The target was the [ribosomal protein bS18]-alanine N-acetyltransferase from the Parcubacteria group.

Target sequence: MKSKLIIRKFSASDMERIVEIEKASFPQGAYSKTRLKNLSKKHPNDFLIAQLADEIVGYVIAYHKAGKIDFDSLAVDKKYRKLGIGKKLVEFVLNRFRKKGLKKASLEVRSSNKKAIAFFQNLGFKTTKVIKHYYRDGEDAYLMEKI

Starting binder: RTRLERYIGRSDDPDDIAIGAMEYLAEQGVLAGEEFQEEFLPAGETPAGASGAPNVSREDLELALETLERVRDSIEDPELRELAQAAIDRIRRQ

All structures and binding outcomes here were computed, not measured.

In trial 1, the L80H variant was predicted to lose much affinity relative to the starting binder, which remained the baseline. Leu80, in binder helix 5, had grazed target Thr34 and Asn38. Histidine pressed against Asn38, and although new contacts formed elsewhere, binder Asp15 lost its hydrogen bond to that residue. The polar ring may have crowded this spot.

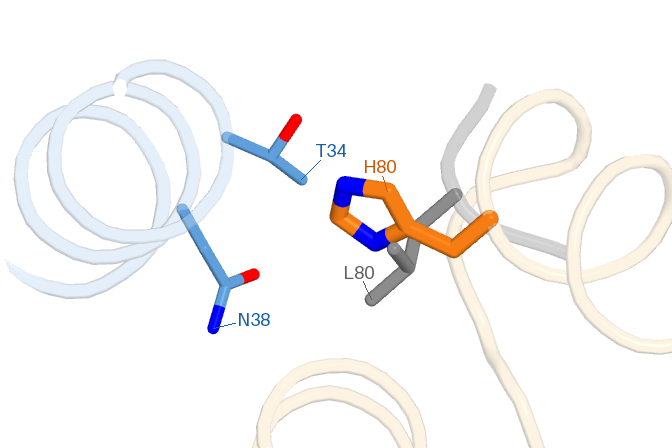
L80H beside target Thr34 and Asn38, with the old side chain gray, the new one orange and target residues blue. The close-ups each come from a single predicted structure, whose polar contacts are dashed; the description keeps to bonds found in a majority of the models.

In trial 2, Y7F with L83T gave a predicted binder equivalent to the baseline, and neither was kept. In helix 1, Phe7 rested against target Arg136 as tyrosine had, suggesting that the hydroxyl was dispensable. In helix 5, Thr83 gave up leucine's faint contact with target Thr34.

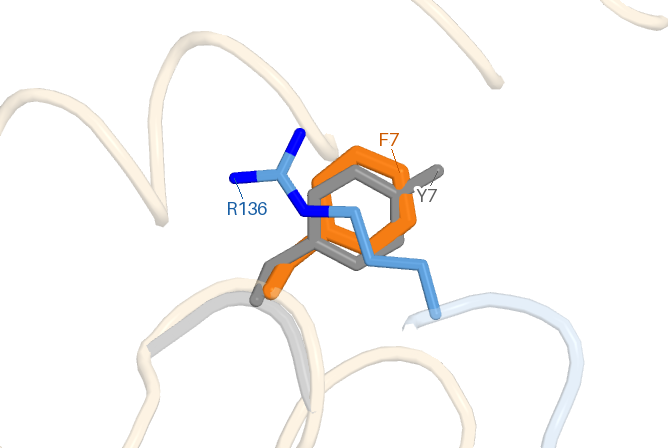
Y7F beside target Arg136.

In trial 3, Y7F with I19R fell far below the baseline in predicted binding. The variant could not be placed reliably on the target. Ile19, in helix 2, had nestled against target Thr34, Arg35 and Asn38. Since Y7F had just been tolerated, the likelier cause was Arg19, which would bring positive charge next to Arg35.

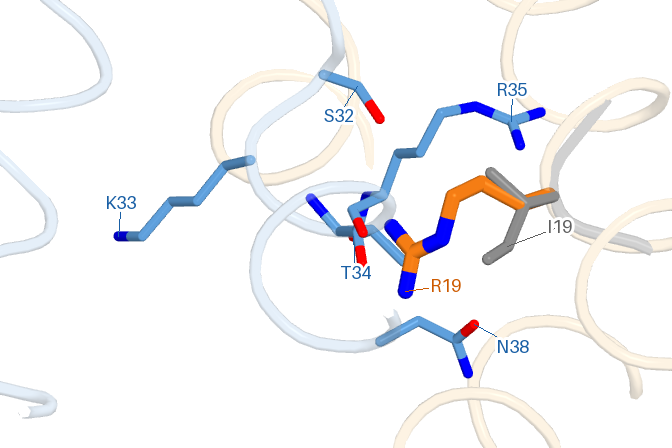
I19R laid onto the earlier design's pose, with target Ser32, Lys33, Thr34, Arg35 and Asn38.

In trial 4, the R1Q variant gained predicted affinity and became the baseline. The binder's N-terminal arginine had made no lasting target contact, whereas glutamine brushed target His133. Binder Glu23 also gained a hydrogen bond to the backbone of target Ser32. Removing a positive charge may have suited this basic surface, though the contacts gave no firm explanation.

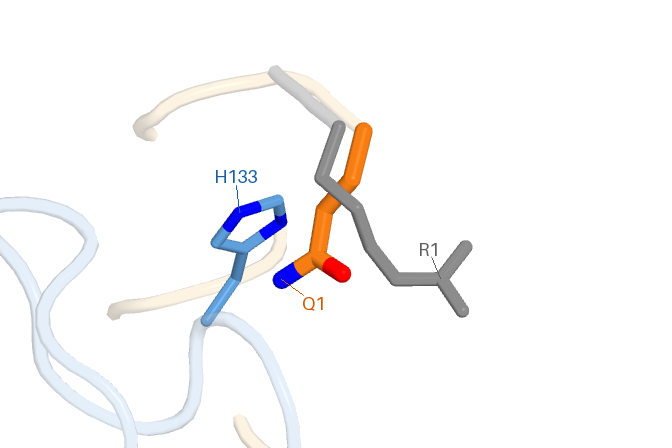
R1Q beside target His133.

In trial 5, L41N left the binder equivalent to the baseline in predicted affinity and was not kept. Neither leucine nor asparagine at this loop position held a target contact, which probably explained the tolerance.

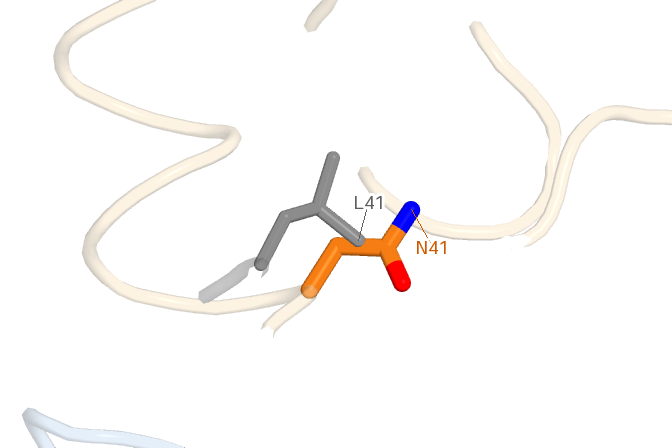
L41N, with no target residue close enough to draw.

In trial 6, R6L with L83G underperformed the baseline in predicted binding. Arg6, in helix 1, had hydrogen-bonded to the backbone of target Arg136 and lain against Arg136 and Gly138. Leucine, with no side-chain donor, kept only the packing on Arg136. Gly83 lost the light touch on target Thr34 and may have loosened helix 5, so either substitution could have been responsible.

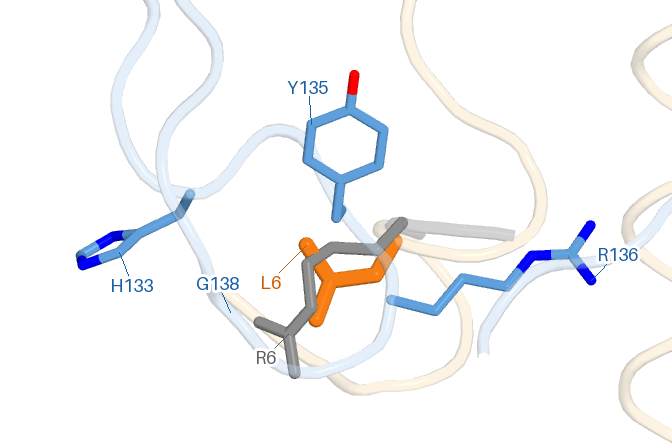
R6L with target His133, Tyr135, Arg136 and Gly138.

In trial 7, the E79M variant lost predicted affinity. Glu79, in helix 5, had formed salt bridges with target Lys37 and Lys41, while neutral methionine found no steady partner. Binder Asp15 also lost its bonds to target Asn38 and Lys42. The lysines appeared to favor a carboxylate here.

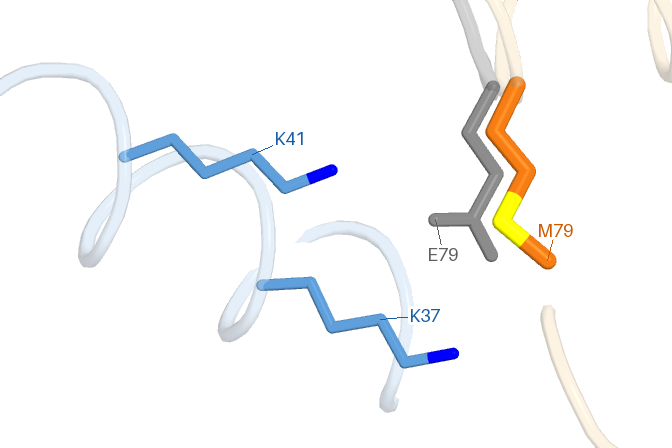
E79M with target Lys37 and Lys41.

In trial 8, E23Y made a far poorer predicted binder than the baseline. Glu23, in helix 2, had hydrogen-bonded to the side chain and backbone of target Ser32 while forming salt bridges with Arg35 and Arg136. The tyrosine variant had no reliable modelled position, plausibly because a bulky, neutral ring could not replace a carboxylate shared among these partners.

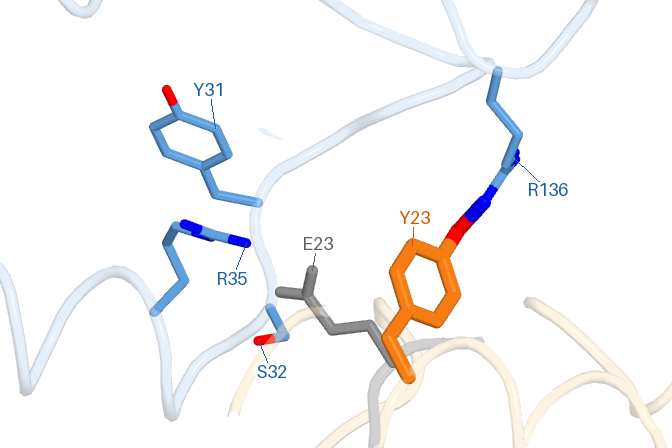
E23Y with target Tyr31, Ser32, Arg35 and Arg136.

In trial 9, D16E paralleled the baseline in predicted binding and was not kept. Both acids at this helix 2 position only skimmed target Arg35 and Asn38. With the charge preserved, the extra methylene seemed to matter little.

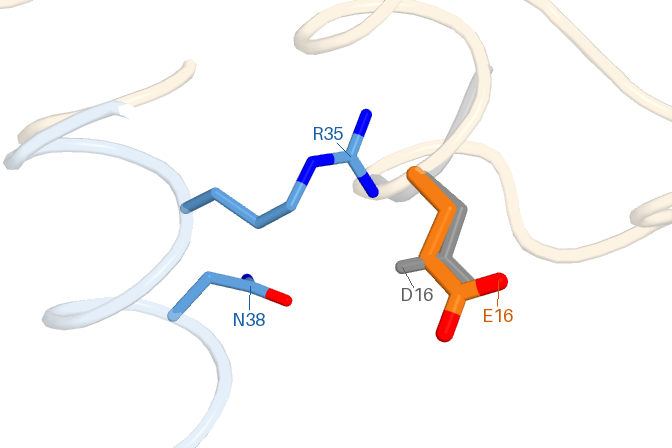
D16E with target Arg35 and Asn38.

In trial 10, the E39D variant lost predicted affinity. Glu39, in helix 3, had made backbone hydrogen bonds with target Lys33 and Thr34, a side-chain hydrogen bond to Thr34 and a salt bridge with Lys37. Aspartate bonded only to Thr34, through its own backbone. The shorter acid apparently could not reach Lys37, perhaps leaving its charge unpaired.

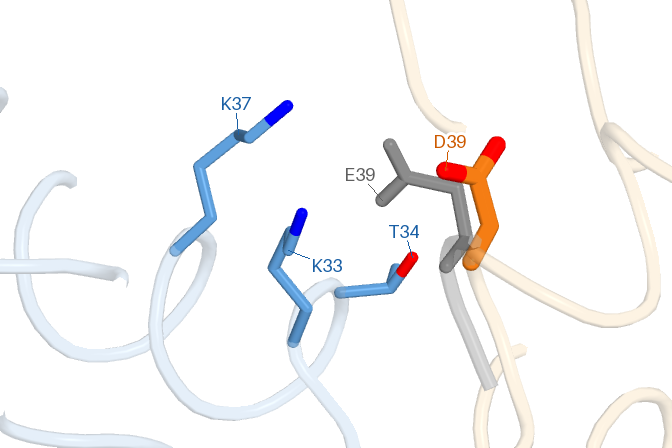
E39D with target Lys33, Thr34 and Lys37.

In trial 11, L31Q with E39L made a better predicted binder, and both entered the baseline. Binder loop position 31 had no steady target contact before or after. Leu39 gave up the salt bridge with target Lys37 and bonded to Thr34 through its backbone, just as Asp39 had. Losing that bridge therefore could not by itself explain trial 10. The contacts did not account for the gain, and neither substitution could be credited alone.

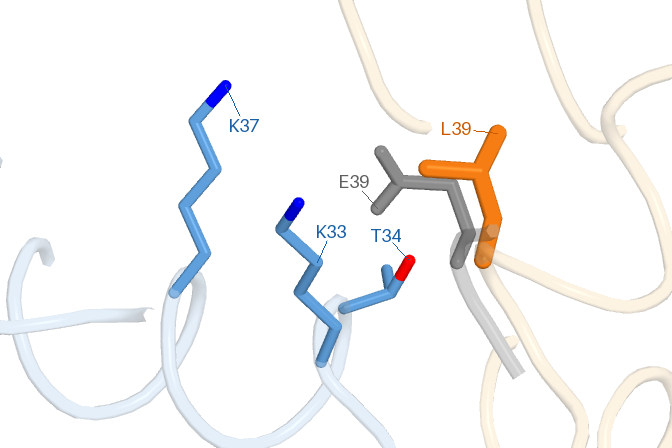
E39L with target Lys33, Thr34 and Lys37.

In trial 12, S51A matched the baseline in predicted binding and was not kept. Neither side chain at this loop position engaged the target, so the hydroxyl seemed to contribute little.

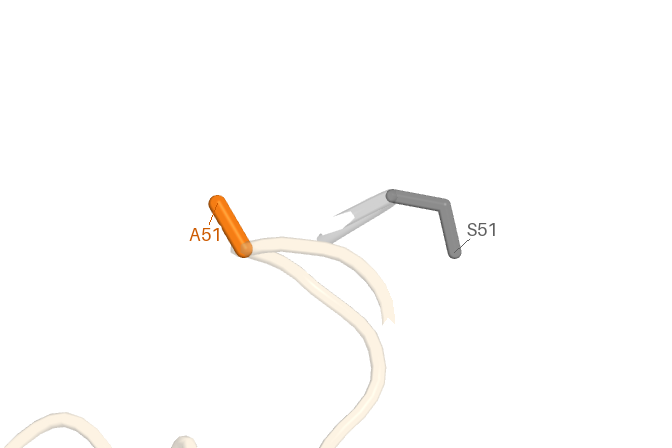
S51A with the old binder laid onto the new pose and no target residue close enough to draw.

In trial 13, the variant with R6Q and L39Y lost predicted affinity. Binder Arg6 had hydrogen-bonded to the backbone of target Tyr135 and Arg136, but the shorter glutamine merely leaned on Arg136. Tyr39 preserved leucine's bonds to target Thr34. Together with trial 6, this pointed toward the loss of arginine, although neither trial isolated it.

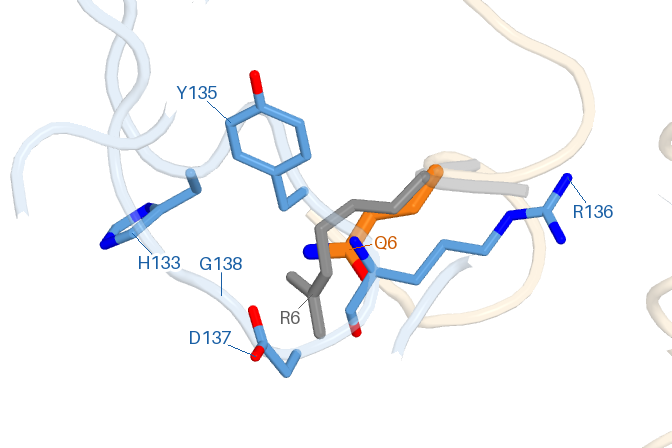
R6Q with target His133, Tyr135, Arg136, Asp137 and Gly138.

In trial 14, I19F with L80H made a far poorer predicted binder than the baseline. No dependable complex emerged. Binder Ile19 and Leu80 had both lain by target Thr34 and Asn38, where rings might not fit. However, L80H alone had already been very costly, so the effect of phenylalanine remained unknown.

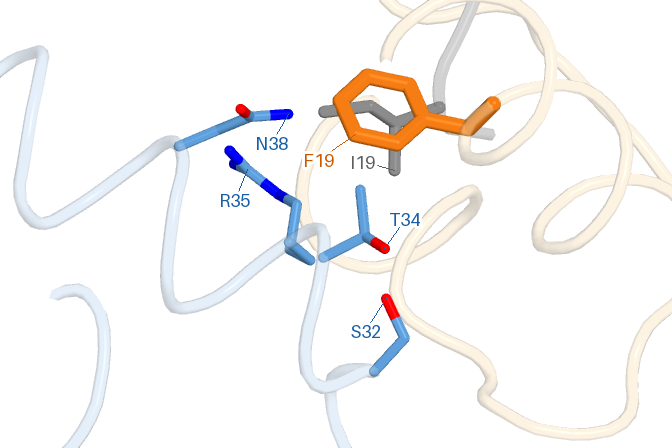
I19F with target Ser32, Thr34, Arg35 and Asn38.

In trial 15, G49A outperformed the baseline in predicted binding and was carried forward. Neither residue at this loop position made a lasting target contact, but binder Glu27 gained a salt bridge with target Arg136. Alanine restricts the backbone more than glycine does and may have steadied the loop, making any benefit indirect.

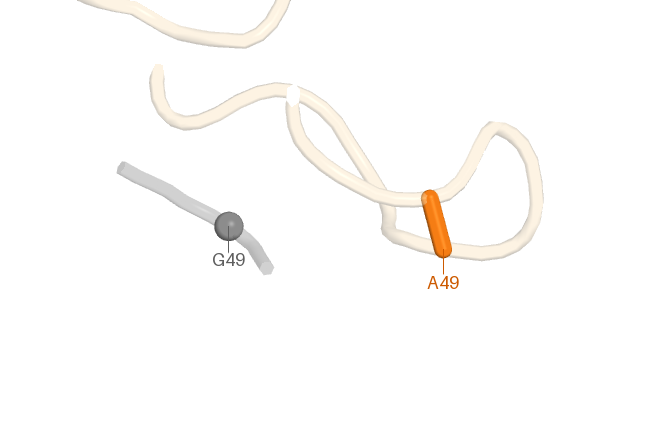
G49A with the old binder laid onto the new pose and no target residue close enough to draw.

In trial 16, the E27R variant lost predicted affinity. In helix 2, glutamate's salt bridge with target Arg136 gave way to an arginine lying against that same positive side chain. Binder Glu23 also lost its bridge to Arg136, although Glu45 gained one. Repulsion probably disturbed the arrangement.

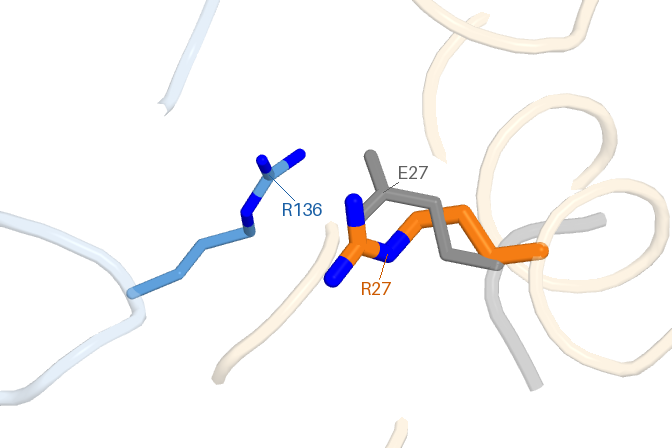
E27R beside target Arg136.

In trial 17, L39A with E79Q made a far poorer predicted binder than the baseline, with no trustworthy placement on the target. Binder Leu39 had bonded through its backbone to target Thr34, and Glu79 had paired with Lys37 and Lys41. Neutralizing position 79 echoed trial 7, but the smaller side chain at 39 may also have contributed.

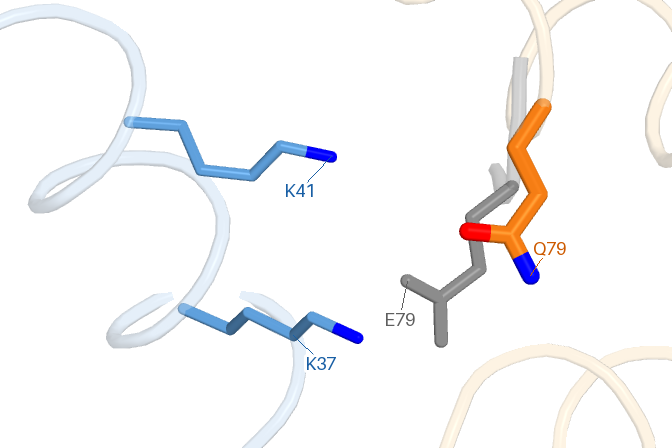
E79Q with target Lys37 and Lys41.

The best design came from trial 15 and carried R1Q, L31Q, E39L and G49A. It was predicted to bind far better than the starting design, with a confidently modelled interface.

Final binder: QTRLERYIGRSDDPDDIAIGAMEYLAEQGVQAGEEFQELFLPAGETPAAASGAPNVSREDLELALETLERVRDSIEDPELRELAQAAIDRIRRQ

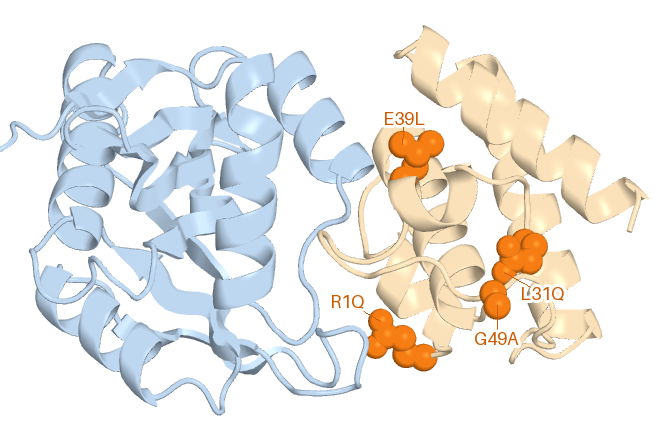
The final complex, with the target pale blue, the binder pale orange and side chains differing from the start as orange spheres.

Overall, the predictions favored acids facing this target's basic residues. The clearest cases were binder Glu23 at target Ser32, Arg35 and Arg136, Glu27 at Arg136, and Glu79 at Lys37 and Lys41. Binder Asp13 and Asp77 added salt bridges to target Lys42 and Lys41, respectively, and Asp15 hydrogen-bonded to Asn38, though none of these was varied. Position 16 accepted either acid.

Around those charges, the predictions favored a long hydrogen-bond donor, arginine, at binder position 6 and an aromatic ring at 7, both against the target's Arg136 loop. They also favored keeping the aliphatic Ile19 and Leu80 near target Asn38. Position 39 held target Thr34 through its backbone and could carry leucine, while neutral Gln1 and the loop residue Ala49 helped with little or no direct contact.

The predictions argued against aspartate at binder position 39, histidine at 80, tyrosine at 23, removing the charge at 79, and placing arginine next to a target arginine, as at 27 and probably 19.